The target was an ASCH domain-containing protein from Hyphomicrobium.

Target sequence: MVAINFQAQFVFDIRAGVKTQTIRQTARCKSGDELQLYTGQRTKACELIGTATCAICEPITIADDFLAVRHWRLPAGDAEHIAKIDGFASLAAMRDWFRERYGLPFTGHRIMWHDFKNANGEG

Starting nanobody (VHH), numbered sequentially along the chain: EVQLVESGGGLVQPGGSLRLSCAASDYSLSEMSMGWYRQAPGKGREFVAAITSGGGTGYADSVKGRFTISRDNSKNTVYLQMNSLRAEDTAVYYCAANYKTYDSKIYWGQGTQVTVSS

Computed backbone of the complex, before any changes:
Amino acid sequence: MVAINFQAQFVFDIRAGVKTQTIRQTARCKSGDELQLYTGQRTKACELIGTATCAICEPITIADDFLAVRHWRLPAGDAEHIAKIDGFASLAAMRDWFRERYGLPFTGHRIMWHDFKNANGEG
Amino acid sequence: EVQLVESGGGLVQPGGSLRLSCAASDYSLSEMSMGWYRQAPGKGREFVAAITSGGGTGYADSVKGRFTISRDNSKNTVYLQMNSLRAEDTAVYYCAANYKTYDSKIYWGQGTQVTVSS
Repeated sequence: MVAINFQAQFVFDIRAGVKTQTIRQTARCKSGDELQLYTGQRTKACELIGTATCAICEPITIADDFLAVRHWRLPAGDAEHIAKIDGFASLAAMRDWFRERYGLPFTGHRIMWHDFKNANGEG
Repeated sequence: EVQLVESGGGLVQPGGSLRLSCAASDYSLSEMSMGWYRQAPGKGREFVAAITSGGGTGYADSVKGRFTISRDNSKNTVYLQMNSLRAEDTAVYYCAANYKTYDSKIYWGQGTQVTVSS
């Protein structure tokens, strides 16, 4: 089992099945691993969002003028799709987010999941 | 600051229906993702349903098929239609919202009581 923490702005997109991936600087999961998706880890607001199965864990580069996955630069439409399933309104919004936090080019891993199940949460 | 007000709670018999509403003042809900949570006495807060700004929806397994979340952006309101109510649905129901422009905070309403009792 691999635990992944998310900022609050992504929680409802995950719960509704709109956000089905995350992009991380490092990755400790592989295809088939069980994922536990959390928000607010190390805080009183800690909540299990749900569970999923890792479908893909693969290298990604976010640059000012391209996205690349496994060394292949993506067509513009594919790059926009990645931004949307990562929970951003557009590729430009995703680039701005990563630029502000890490600088571009950013290299890391995209982690996609399937079979997401919402946690009910009992206290 | 987003202000959320729930309404529509009450006392209902098992098998009955209620429709909860969540209205916002001062901010448009059209750019927010929204959810309903509930908390029964002595229990932790439990996820019920979510709806994104784009209309995607998700449900807890315990309510799937019985509850429907929807939004009416012209009325700045999100709804939870609750059908086939059971005693275990008794709780205070809270509306929650998250603004999509990188806000790291979930905004909560004050809650509305739903009691399912024969």

Every structure here was modelled, and every verdict on binding is a prediction drawn from those models, not a measurement.

Round 1 swapped T to I at position 57, in the binder's CDR2, and D to H at position 103, in CDR3. T57 had only grazed target A16, and D103 target Q9. With these swaps made, recognition of the target was predicted to continue essentially unaltered. I57 and H103 stayed just as peripheral, which probably explained the tolerance, although binder S33 lost its hydrogen bond to target D13 and binder A96 its contact with target F12. The starting design remained the parent sequence.

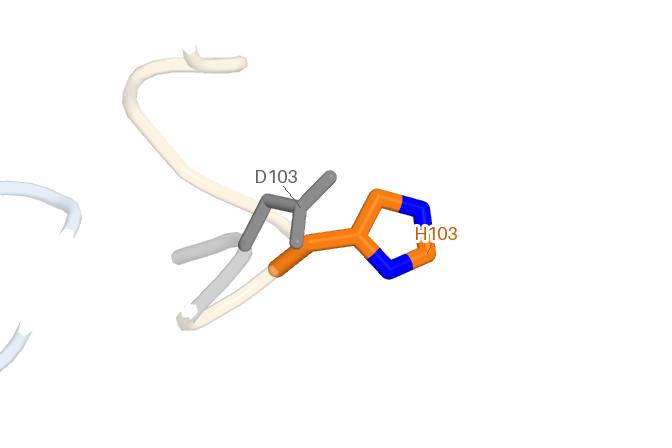
D to H at position 103, with no target residue near enough to draw; close-ups show old side chains in gray, new ones in orange and target residues in blue. In every panel, a dashed line is a polar contact in that particular model; the text follows the consensus of the predictions, so the two can differ.

Round 2 swapped A to I at position 50 (CDR2) and A to S at position 97 (CDR3). A50 had rested against target F12, which A97 only brushed. When it came to this pair, predicted binding got far worse. The variant had no reliable placement on the target. A branched isoleucine may have crowded the aromatic ring, though the two swaps were not separated.

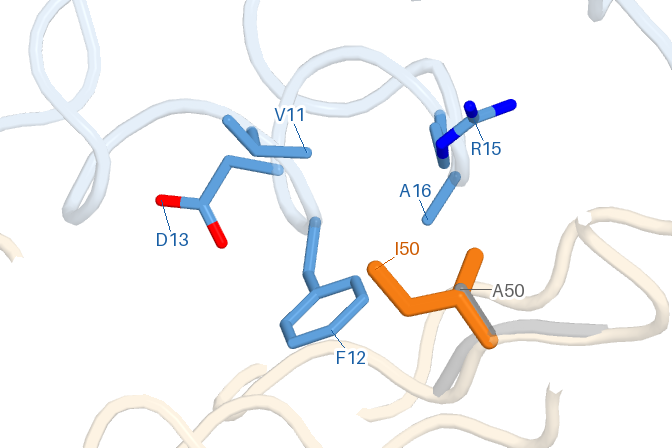
A to I at position 50, overlaid on the parent's pose, with target V11, F12, D13, R15 and A16.

Round 3 swapped S to D at position 33 (CDR1) and A to I at position 96 (CDR3). Both old residues had lain against target F12, and S33 had hydrogen-bonded to target D13. Next to the parent sequence, the variant was expected to bind far worse. No convincing complex emerged. Charge repulsion between binder D33 and target D13 was a plausible cause, as was extra bulk beside the F12 ring.

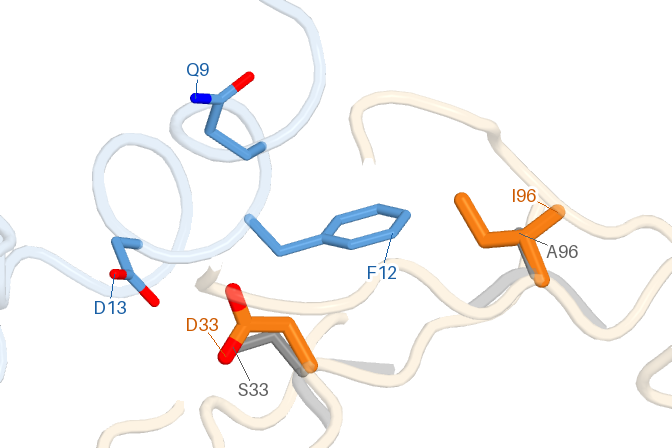
S to D at position 33 and A to I at position 96, overlaid on the parent's pose, with target Q9, F12 and D13.

Round 4 swapped N to S at position 98 and Y to F at position 99, both in CDR3. N98 had contacted target Q9 and F12, while Y99 skimmed Q9. The computed verdict: likely a better binder than the parent sequence. S98 kept only the contact with F12, and F99 remained marginal. A shorter side chain at 98 may have fitted more easily beside the ring, but no new contact explained the gain. Both swaps were carried forward.

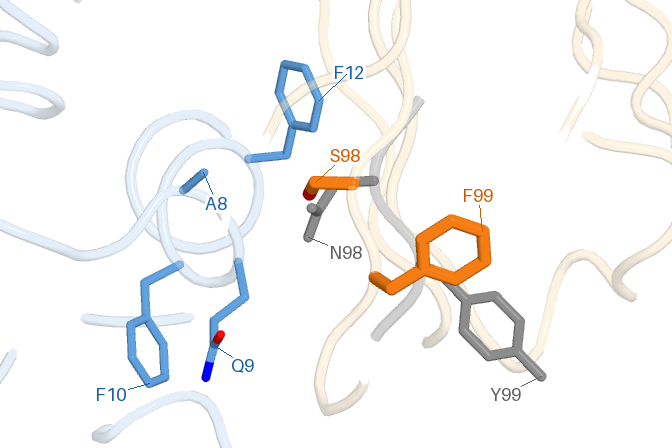
N to S at position 98 and Y to F at position 99, with target A8, Q9, F10 and F12.

Round 5 swapped G to D at position 35 (CDR1) and S to K at position 98. G35 had lightly touched target F12, and S98 had sat against it. With both swaps in place, recognition was predicted to deteriorate sharply. The binder found no dependable position. Either longer, charged side chain could have been costly to bury beside a nonpolar ring.

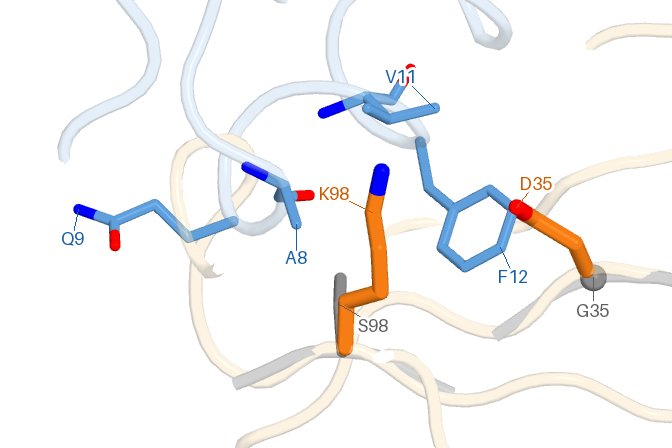
G to D at position 35 and S to K at position 98, overlaid on the parent's pose, with target A8, Q9, V11 and F12.

Round 6 swapped D to N at position 103, where the parent's aspartate had no consistent target contact. As for this swap, modelled binding stayed about where it was. N103 only brushed target Q7 and Q9, suggesting that the charge mattered little at this edge. The swap was not kept.

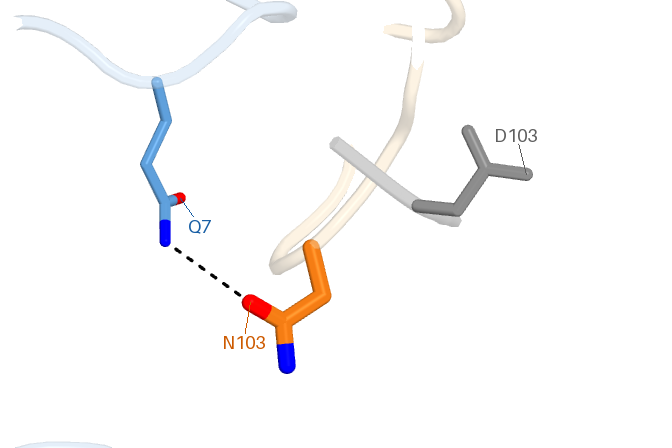
D to N at position 103, with target Q7.

Round 7 swapped S to N at position 33 and S to T at position 98. Both serines had contacted target F12, with S33 also hydrogen-bonding to target D13. Compared with the parent sequence, the variant was predicted to bind better. N33 preserved both interactions, and T98 reached target A8 as well as F12. Elsewhere, binder F47 gained packing against target N120, while binder T52 lost its contact with target V18. Threonine's extra methyl group may have filled space against the helix, but neither swap was tested alone. Both entered the parent sequence.

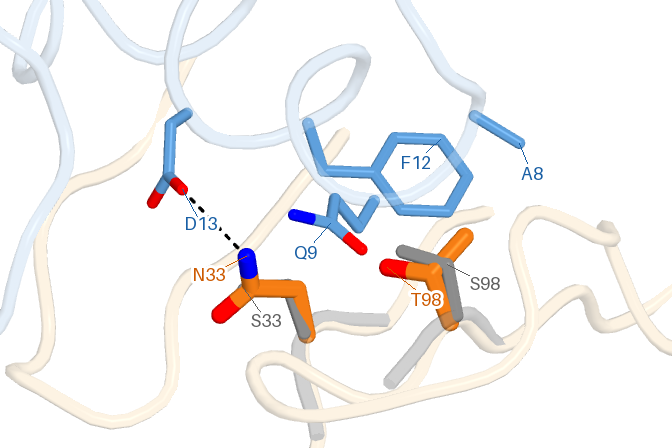
S to N at position 33 and S to T at position 98, with target A8, Q9, F12 and D13.

Round 8 swapped M to A at position 34 (CDR1) and T to A at position 98. M34 had grazed target F12, while T98 had leaned on A8 and F12. The prediction: likely on par with the parent sequence, which was retained. A34 still grazed F12, and A98 held F12 but lost A8. Binder Y37 gained a hydrogen bond to target R15, and binder F47 lost its packing against target N120. Position 98 apparently did not require a hydroxyl.

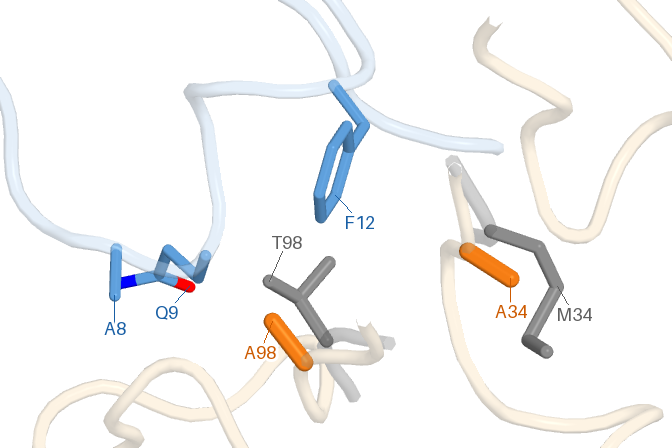
M to A at position 34 and T to A at position 98, with target A8, Q9 and F12.

Round 9 swapped G to I at position 35 and F to G at position 99. The old residues had made only glancing contact, with target F12 and Q9 respectively. Once these swaps were made, recognition was expected to deteriorate severely. No trustworthy arrangement was found. Isoleucine may have taken space that the target's ring needed, or glycine may have left CDR3 too flexible.

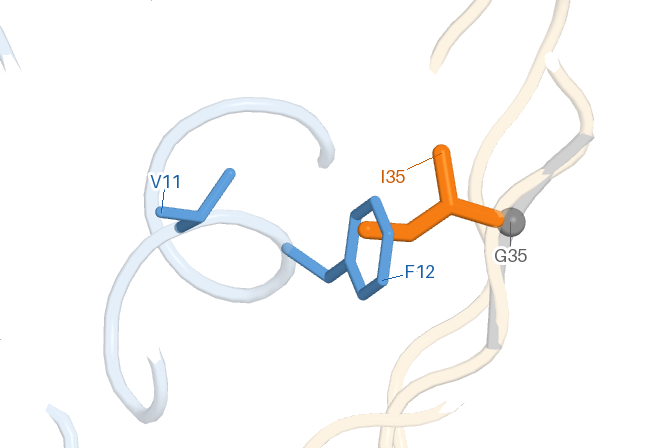
G to I at position 35, overlaid on the parent's pose, with target V11 and F12.

Round 10 swapped G to S at position 58 and Y to F at position 59, both in CDR2. G58 had skimmed target R15, A16 and N118, and Y59 only N118. When it came to these swaps, computed binding got much worse. The binder could not be placed with confidence. Such faint contacts did not explain the drop, though position 58 may have needed glycine's small size or backbone freedom.

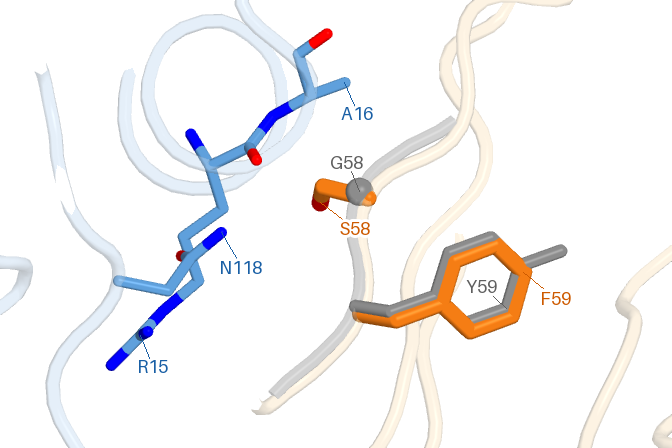
G to S at position 58 and Y to F at position 59, overlaid on the parent's pose, with target R15, A16 and N118.

Round 11 swapped Y to F at position 102 and S to L at position 104, both in CDR3. Y102 had brushed target Q9, and S104 had rested against target Q7. Beside the parent sequence, this variant was predicted to bind far worse. F102 still brushed Q9, but L104 lost Q7 and only grazed target A8 and Q9. Leucine perhaps suited this polar patch poorly, although the missing tyrosine hydroxyl could also have mattered.

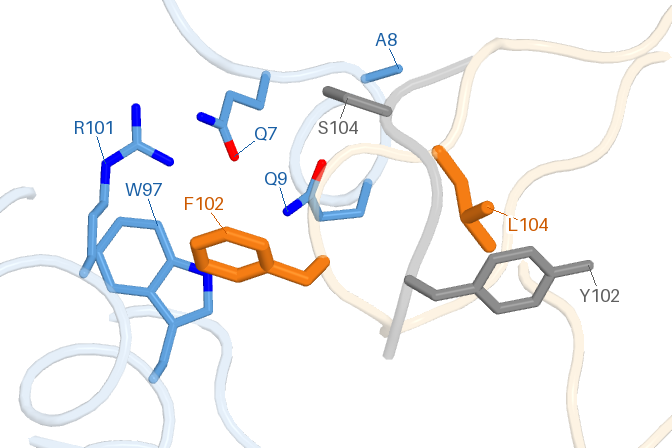
Y to F at position 102 and S to L at position 104, with target Q7, A8, Q9, W97 and R101.

Round 12 swapped S to N at position 104, where the serine had contacted target Q7. The modelled verdict: likely a better binder than the parent sequence. N104 kept Q7 and added a hydrogen bond to the backbone of target A8, while binder K100 lost its salt bridge to target D13. The longer amide probably reached a backbone partner that serine could not. The swap was carried forward.

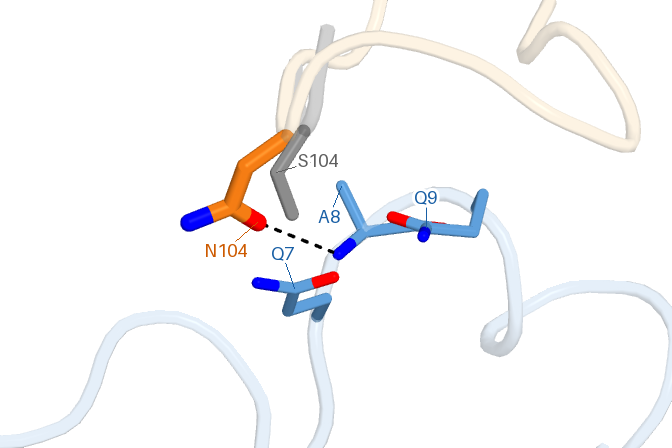
S to N at position 104, with target Q7, A8 and Q9.

Round 13 swapped A to N at position 50, whose methyl group had lain against target F12. With this swap made, recognition was predicted to deteriorate greatly. No reliable binding mode remained. A larger, polar amide likely fitted badly into a snug nonpolar contact.

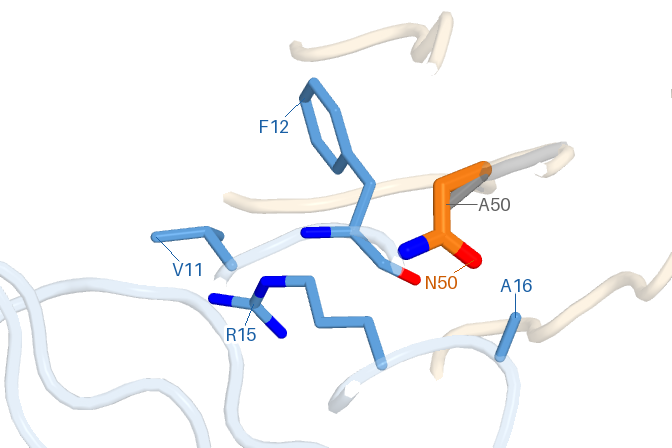
A to N at position 50, overlaid on the parent's pose, with target V11, F12, R15 and A16.

Round 14 swapped N to M at position 33 and F to L at position 99. N33 had contacted target F12 and hydrogen-bonded to target D13, while F99 had grazed target Q9. As for this pair, expected binding got far worse. The binder's placement became uncertain. Methionine's side chain could not supply the hydrogen bond, a likely cause, though leucine may have contributed.

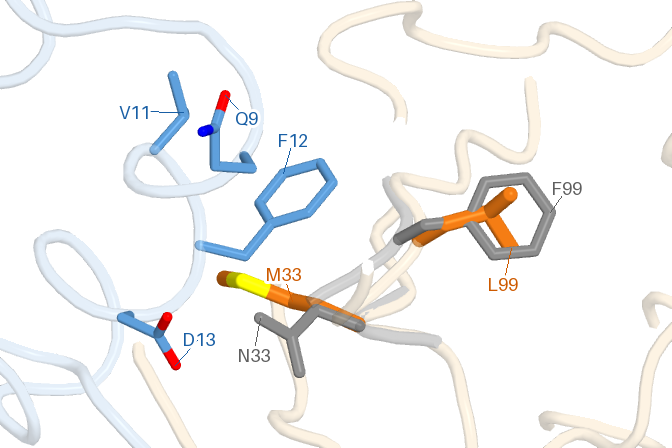
N to M at position 33 and F to L at position 99, overlaid on the parent's pose, with target Q9, V11, F12 and D13.

Round 15 swapped A to S at position 50, again replacing the alanine against target F12. Next to the parent sequence, the variant was computed to bind far worse. It gave no dependable complex. Since serine added only a hydroxyl, and isoleucine and asparagine variants had also fared badly, the site seemed to need a side chain both small and nonpolar.

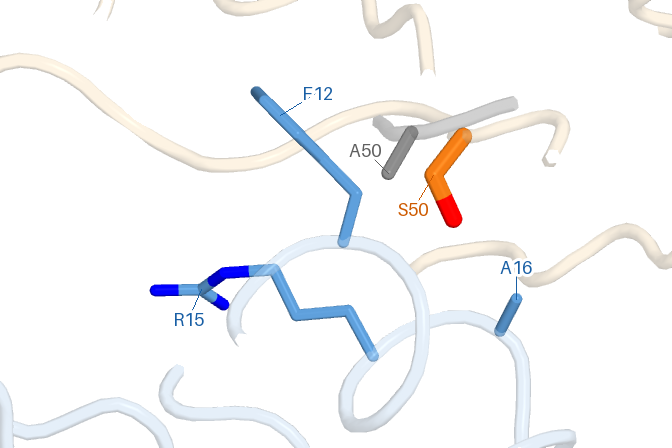
A to S at position 50, with target F12, R15 and A16.

Round 16 swapped M to A at position 34 and F to Y at position 99. M34 had lightly touched target F12, and F99 target Q9. The prediction: likely level with the parent sequence, which stayed unchanged. Both contacts remained faint, and binder K100 regained its salt bridge to target D13. Tolerance of tyrosine hinted, without proof, that the gain in round 4 owed more to position 98.

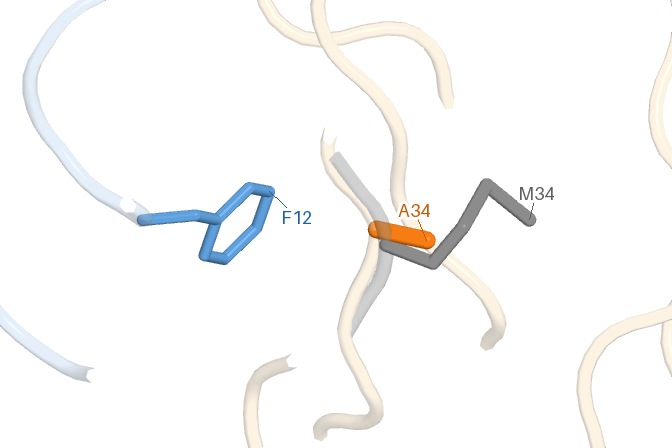
M to A at position 34, with target F12.

The best design came from round 12 and was predicted to bind far better than the start, with a confidently modelled interface. It carried S to N at position 33, N to T at position 98, Y to F at position 99 and S to N at position 104.

Final sequence: EVQLVESGGGLVQPGGSLRLSCAASDYSLSEMNMGWYRQAPGKGREFVAAITSGGGTGYADSVKGRFTISRDNSKNTVYLQMNSLRAEDTAVYYCAATFKTYDNKIYWGQGTQVTVSS

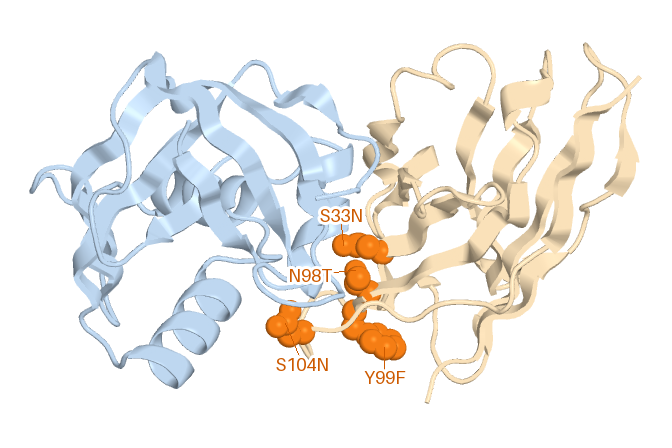
The final complex, with the target pale blue, the binder pale orange and side chains that differ from the start as orange spheres.

Overall, the predictions favored compact binder residues around target F12: alanine at 50 and 96, and a small side chain such as threonine at 98. They favored neutral hydrogen-bonding side chains nearby, with asparagine at 33 for target D13 and at 104 for the backbone of target A8. Framework residues, never varied, carried the rest: binder Y37 met target F12 and E47, binder E46 met target N120, and binder F47 lay against target R15 and N118 while hydrogen-bonding to N120 backbone to backbone. Binder positions 34, 57 and 103 tolerated the swaps tried, and the K100 salt bridge appeared dispensable.

The clearest thing to avoid was a polar residue at binder position 50. On the weaker evidence of paired swaps, the predictions also disfavored bulk or charge at 35, 50, 96 and 98, aspartate or methionine at 33, leucine at 104, and altering G58 and Y59 together.